A methionine near the end of a helix stands out on the surface of the target, the regulatory protein RecX from Bacteroidota. The starting design, a minibinder of 93 residues, gathers several side chains around it, while its strands reach toward a second target helix rich in polar and basic residues. All structures and binding effects described here are computed predictions, and none has been measured.

Target sequence: MAKQLIYTVKEGKSRGAKYCAMQERSQQQLRDKLYDWGLHGDEVEEVISWLISEDFINEERFAQSYVRGHFRQKKWGRLKIKQGLEQKKISTYCIKIGMKEIDNEAYQDTINSLLEKKWKTLKESNQYIKKQKAVRYLLQKGYESDLVWEAIKKLAD

Starting binder sequence: MTAEEAVKAFEDVIELAKKAYELGIKPSKISFNFEVDDDGVTSNANIPKGLIFLGLKKEDGEFFMEVNGEKVKVPESKAREIIEQFKELIEMQ

In silico complex, binder last:
Amino acid sequence: MAKQLIYTVKEGKSRGAKYCAMQERSQQQLRDKLYDWGLHGDEVEEVISWLISEDFINEERFAQSYVRGHFRQKKWGRLKIKQGLEQKKISTYCIKIGMKEIDNEAYQDTINSLLEKKWKTLKESNQYIKKQKAVRYLLQKGYESDLVWEAIKKLAD
Amino acid sequence: MTAEEAVKAFEDVIELAKKAYELGIKPSKISFNFEVDDDGVTSNANIPKGLIFLGLKKEDGEFFMEVNGEKVKVPESKAREIIEQFKELIEMQ
């Protein structure tokens, strides 16, 4: 349960800077935190504007870090990563910048590796159904249908 | 890599994050992103030496740390200590 506090704009700037220093933040995350601290309307916008001008928050940088982490560590495909960034209200422009963090060759290698691993663990005797289950697994992780289907054709030979 | 080396990599990132918070270091210079739950941590940090990717997770009852793609089994007690330290970082806010 958040403490009931009412901070001034000056305190919002100081605490907001520390909040952004601890971890990359989206503007929406910062806005929500400032509301929790009792700021509202123009006060919130002033603090956000100041933190942007001081380079404590940067949505291009946020998107880059988000994409790197979710692809490299969680093995999410682009579609799921994009959905996550959209839910955080990141602009289409910043999403495009963030997606450049994914090397295309590494992306294809990840699809192939995930399919191969999933294929080996499926206990499905019907090959048509086995392919559908493997494809669905990658689609749920956010990989593009055309890339997944192309990859499974090569795997199943 | 050894378990001790992996634990130290996690501890170094935690210490840098604590200092960044305490000193208000701009994320353009040193930045962090991490998520923590009861059995794991995922983190990526952009520090002067470059990008570092840290993963800690439980698989089949055993704990593993991954540092920039190198995976090693670690004692549960060490994994639990690291998880708690990341939870403490989130609570500092």

Each mutant is made from the best design so far, called the incumbent, and compared with it.

## Mutant 1: Asn44Gln

With Asn44Gln, predicted binding to the target gets better. On the binder's second strand, Asn44 hydrogen bonds to target Ser65. Glutamine, one methylene longer, keeps that bond, adds others to the Ser65 backbone and target Arg68, and packs against both residues. The extra reach probably explains the gain, and this mutant becomes the incumbent.

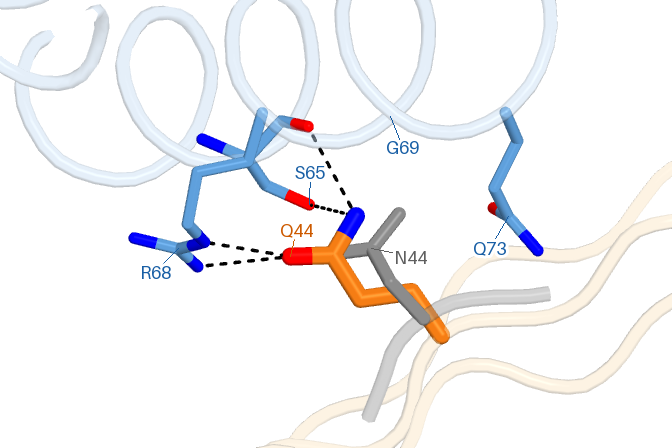
Asn44Gln near target Ser65 and Arg68, with the old side chain in gray, the new one in orange and target residues in blue. In every panel, a dashed line is a polar contact in that particular model; a bond that most other predictions lack is treated as absent in the text.

## Mutant 2: Gly24Ile/Glu35Tyr

Evaluated together, Gly24Ile/Glu35Tyr neither help nor hurt predicted binding. In a binder loop, isoleucine turns glycine's glancing contact into packing against target Ala17, Lys18 and Phe56. On the first strand, however, Tyr35 gives up the salt bridge to target Lys74, and binder Phe34 stops packing against target Gln23. Gains and losses may cancel, and the incumbent stays.

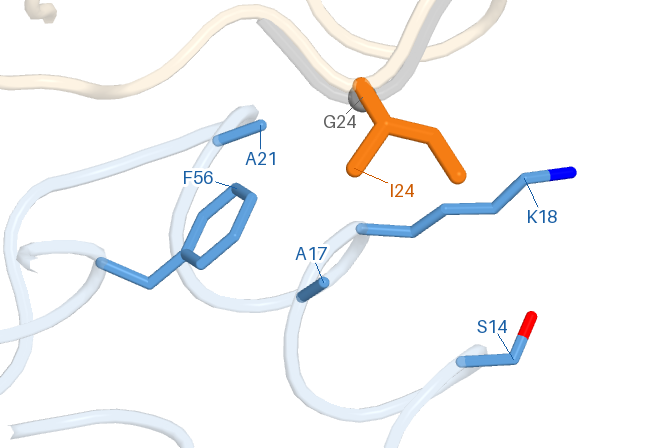
Gly24Ile near target Ala17, Lys18 and Phe56.

## Mutant 3: Pro27Val

Incorporating Pro27Val is predicted to reduce affinity sharply. Binder Pro27 rests against target Phe56, but the valine mutant cannot be placed reliably on the target, so its contacts are unknown. Proline restricts the backbone and may hold this loop in a shape that fits the site. It is retained.

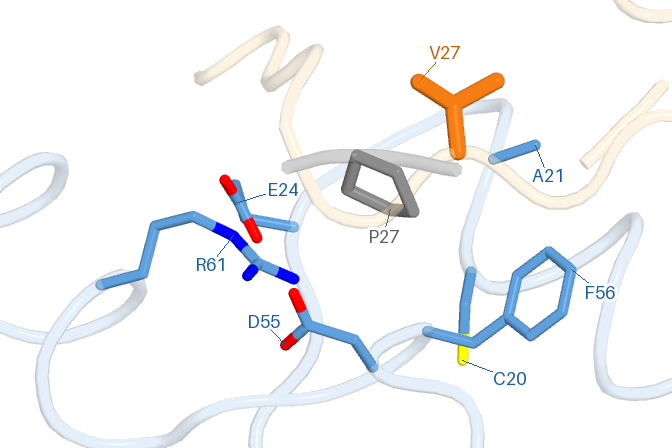
Pro27Val, overlaid on the incumbent's pose, near target Asp55, Phe56 and Arg61.

## Mutant 4: Ala17Met

The mutation under evaluation is Ala17Met, and the result is modelled as a tighter binder than the incumbent. On the binder's first helix, alanine only grazes target Met22, whereas methionine is long enough to lie against it. This hydrophobic contact seems to outweigh the packing lost between binder Lys26 and target Glu54, and between binder Phe34 and target Met22. The mutation is carried forward.

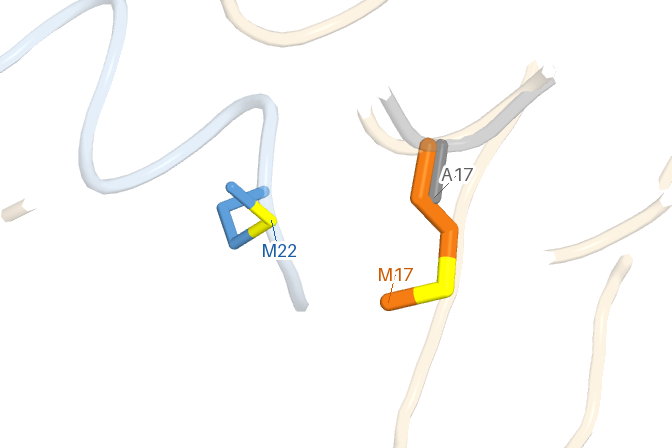
Binder mutation Ala17Met beside target Met22.

## Mutant 5: Gly24Ala/Asn33Leu

When it comes to Gly24Ala/Asn33Leu, computed binding improves. The loop's new methyl group settles against target Ala17 and Lys18. On the first strand, Leu33 exchanges asparagine's contact with target Glu24 and hydrogen bond to target Ser65 for packing against Ser65 and neighbouring Tyr66. Binder Glu35 also gains a hydrogen bond to target His70. Neither mutation can be credited alone, and both enter the incumbent.

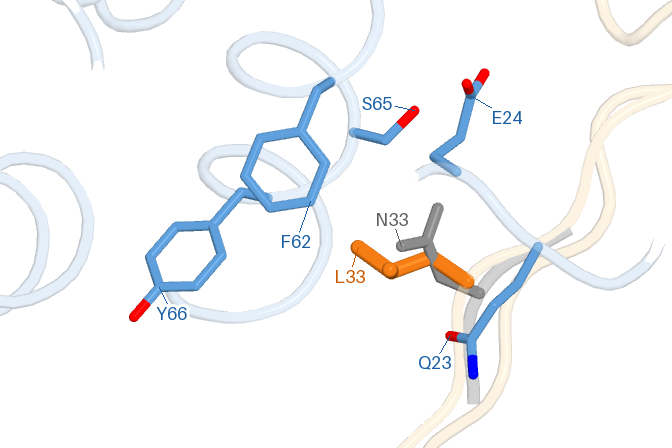
Asn33Leu among target Glu24, Ser65 and Tyr66.

## Mutant 6: Phe53Leu

Binding is next computed for Phe53Leu, which brings neither benefit nor harm. From the third strand, binder Phe53 lies against target Arg68, Arg72 and Gln73. Leucine keeps the contacts with Arg72 and Gln73, suggesting that an aromatic ring is dispensable here. The incumbent is unchanged.

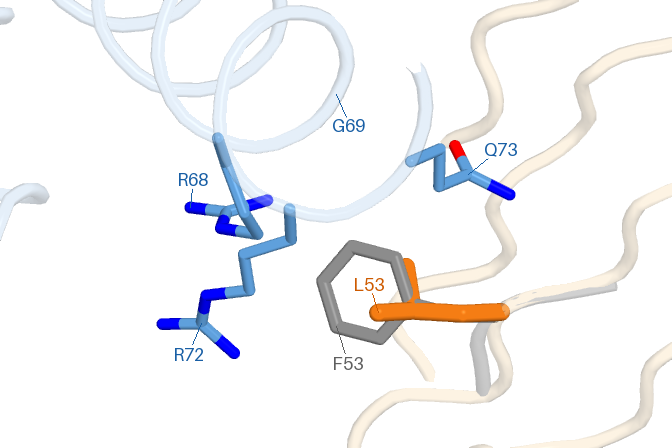
Phe53Leu near target Arg68, Arg72 and Gln73.

## Mutant 7: Phe32Ile

Introducing Phe32Ile is expected to lower affinity. This first-strand position keeps its main-chain hydrogen bond with target Glu24 but loses the ring's packing against target Gln23. Binder Ser28 also loses its hydrogen bond to target Asp55, and binder Ser31 its packing against target Glu24, although binder Pro27 now meets target Arg61. The β-branched isoleucine may unsettle the strand and adjoining loop. Phenylalanine stays.

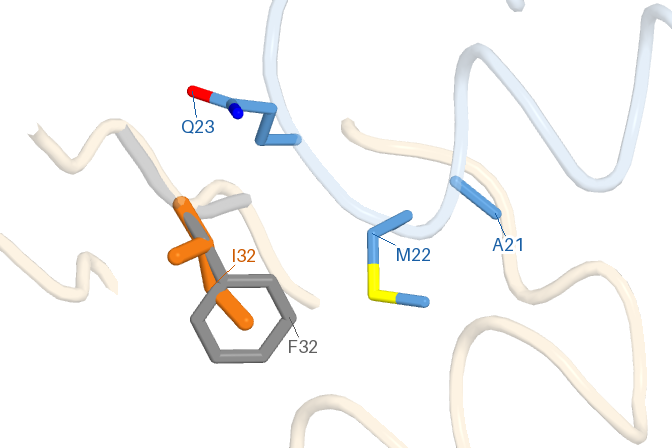
Phe32Ile beside target Ala21, Met22 and Gln23.

## Mutant 8: Asn46Glu

The next mutation is Asn46Glu, and the resulting design is predicted to bind about as tightly as the incumbent. On the second strand, glutamate forms a salt bridge with target Arg68, which asparagine hardly reaches. The cost of stripping water from the charges may offset their attraction. The mutation is not kept.

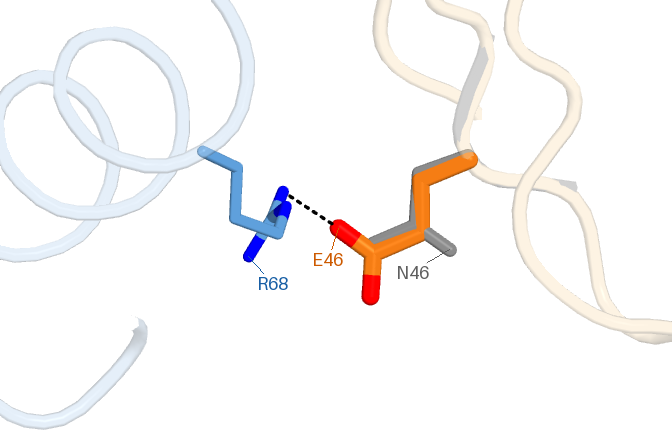
Asn46Glu beside target Arg68.

## Mutant 9: Tyr21Phe/Phe34Trp

For Tyr21Phe/Phe34Trp, modelled binding stays about where it was. On the first helix, Phe21 packs against target Lys18 and Met22 just as tyrosine does. On the first strand, Trp34 keeps the contacts with target Gln23, adding packing against Met22 and a hydrogen bond to its backbone. The contacts do not explain why these additions bring no gain, and neither mutation is adopted.

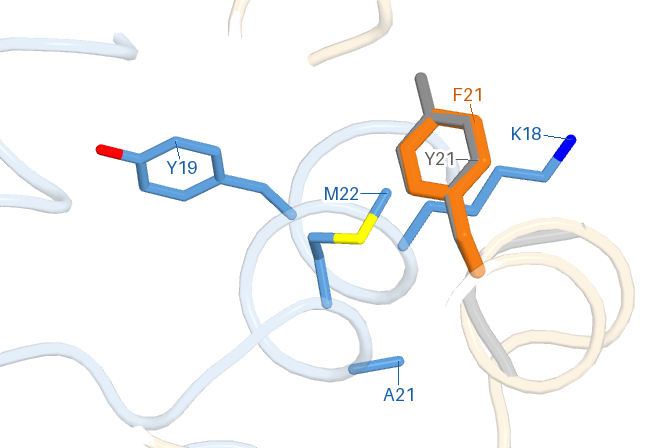
Tyr21Phe near target Lys18 and Met22.

## Mutant 10: Tyr21Arg

On evaluation, Tyr21Arg neither strengthens nor weakens predicted binding. Arginine also lies against target Lys18 and Met22, presumably using its aliphatic stem in place of the ring. Around that methionine, binder Phe32 gains contact while binder Met92 loses it. The incumbent keeps its tyrosine.

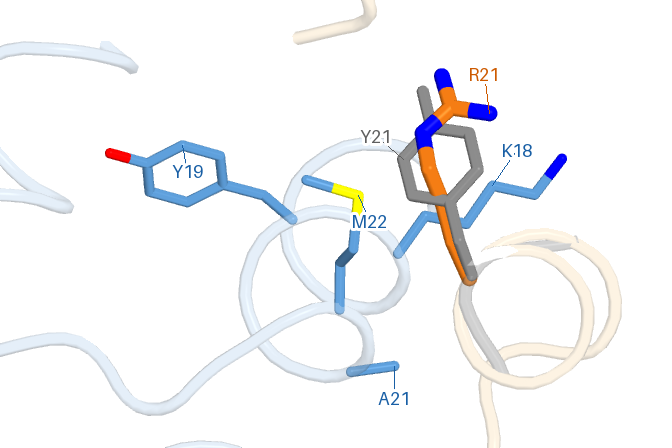
Tyr21Arg near target Lys18 and Met22.

## Mutant 11: Gln93Ile

Incorporating Gln93Ile is not expected to alter affinity appreciably. At the binder's C terminus, isoleucine preserves the packing against target Tyr19 and the main-chain hydrogen bond to target Lys33. It trades a hydrogen bond to target Arg25 for contact with target Met22, apparently an even exchange. Glutamine remains.

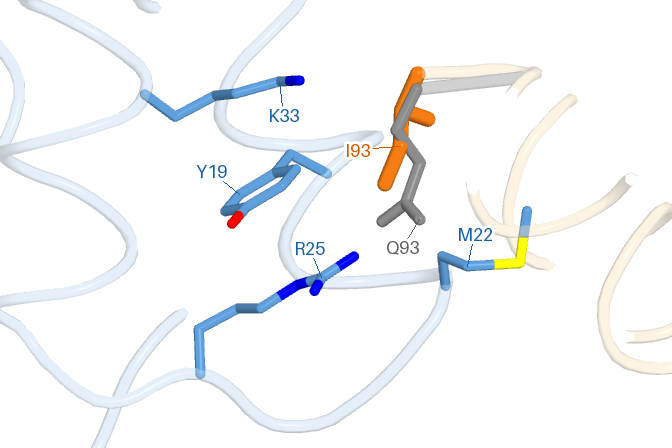
Gln93Ile among target Tyr19, Met22, Arg25 and Lys33.

## Mutant 12: Leu33Ala/Glu35Asp

Here the pair is Leu33Ala/Glu35Asp, and the mutant roughly matches the incumbent in computed affinity. Binder Ala33 gives up the packing against target Ser65 and Tyr66, while Asp35 keeps the salt bridge to target Lys74 but loses the bond to target His70. New contact between binder Phe32 and target Met22, and a hydrogen bond from binder Gln44 to target Ser65, may compensate. Leucine thus appears replaceable in this setting, though the incumbent stands.

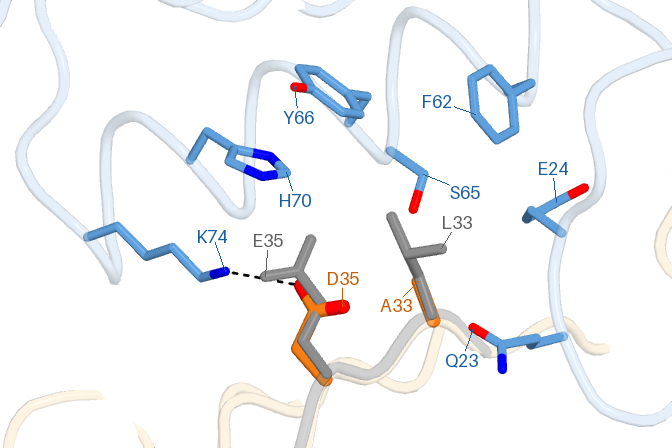
Leu33Ala/Glu35Asp near target Ser65, Tyr66, His70 and Lys74.

## Mutant 13: Asn46Tyr

As for Asn46Tyr, predicted binding holds about level. Asparagine merely brushes target Arg68, and tyrosine finds no lasting contact with the target. Together with the glutamate result, this suggests that binder position 46 is peripheral. Asparagine stays.

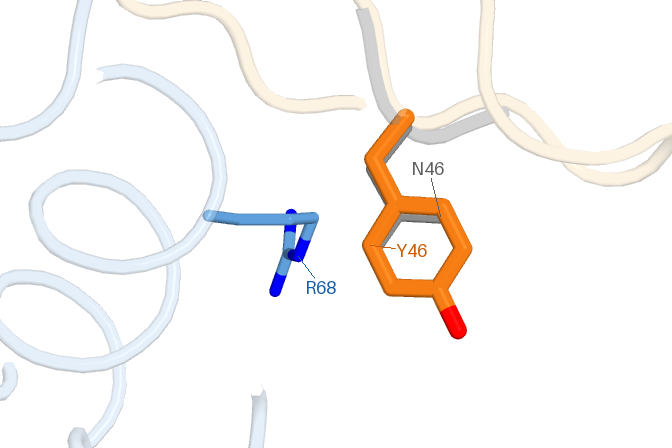
Asn46Tyr with target Arg68.

## Mutant 14: Thr42Ser

Binding is modelled for Thr42Ser, which makes little difference either way. On the second strand, threonine packs against target Gln73 and Lys74, whereas serine, lacking the methyl group, only skims them. That packing appears to contribute little, and the mutation is set aside.

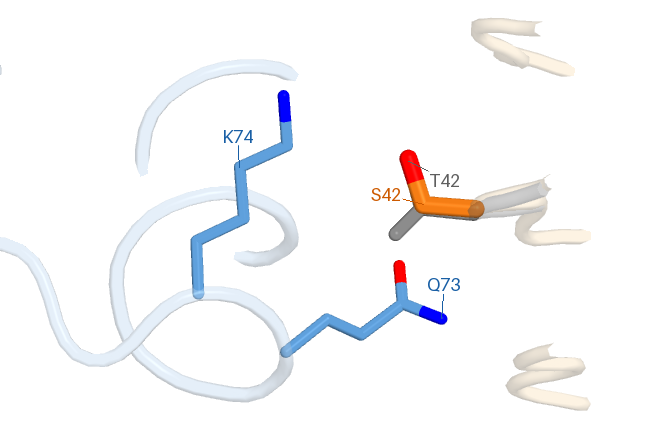
Thr42Ser beside target Gln73 and Lys74.

## Mutant 15: Ser43Thr

Introducing Ser43Thr leaves predicted affinity essentially unaltered. Either residue at this second-strand position hydrogen bonds to target Gln73 through the binder's backbone, which probably explains why the added methyl group matters so little. Serine is retained.

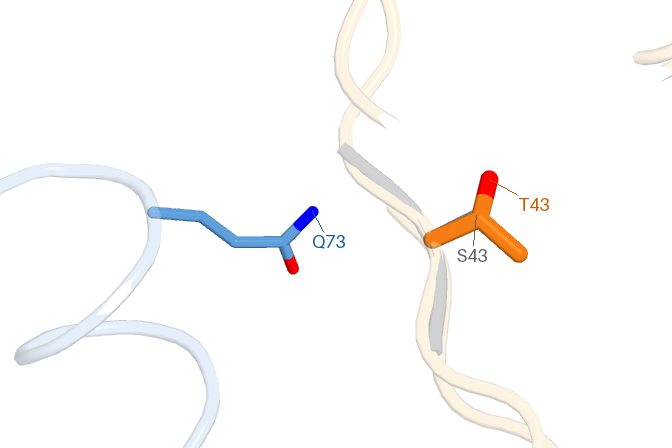
Ser43Thr beside target Gln73.

## What the target asks of a binder

The best design overall is mutant 5, which carries Ala17Met/Gly24Ala/Asn33Leu/Asn44Gln. It is predicted to bind far better than the starting design, and its interface is modelled with confidence.

Final binder sequence: MTAEEAVKAFEDVIELMKKAYELAIKPSKISFLFEVDDDGVTSQANIPKGLIFLGLKKEDGEFFMEVNGEKVKVPESKAREIIEQFKELIEMQ

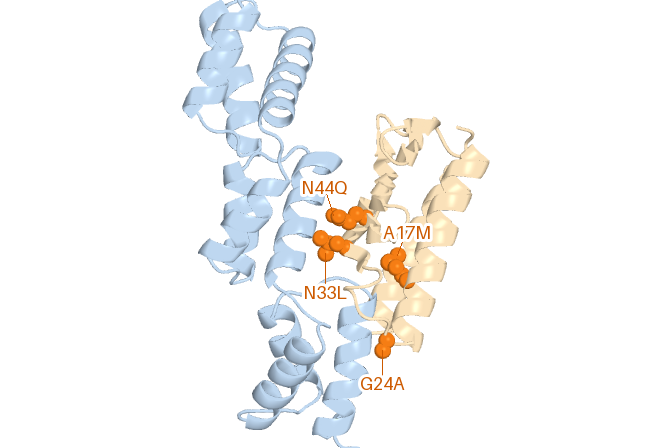
The final complex, with the target in pale blue, the binder in pale orange and the side chains that differ from the start as orange spheres.

Around target Met22 and its helix, the predictions favor nonpolar packing, supplied by binder Tyr21, Leu89 and Met92. Position 21 also accepts other large side chains. Methionine is preferred to alanine at binder position 17, although its contact with Met22 is not evident in the final model. Binder Ala24 and Leu33 are favored as a pair, with their separate contributions unresolved.

Along the target helix from Ser65 to Lys74, the predictions favor glutamine at binder position 44, an amide long enough to reach both Ser65 and Arg68. An acidic residue at binder position 35 maintains the salt bridge to target Lys74, and the backbone at binder positions 43 and 54 holds target Gln73. The substitutions tried at binder positions 42, 43, 46, 53 and 93 make little difference, even when they add a salt bridge.

The changes to avoid lie in the binder's loop and first strand, where β-branched replacements for Pro27 and Phe32 weaken predicted binding. The predictions favor keeping the aromatic Phe32 against target Gln23 and, above all, the rigid Pro27 against target Phe56.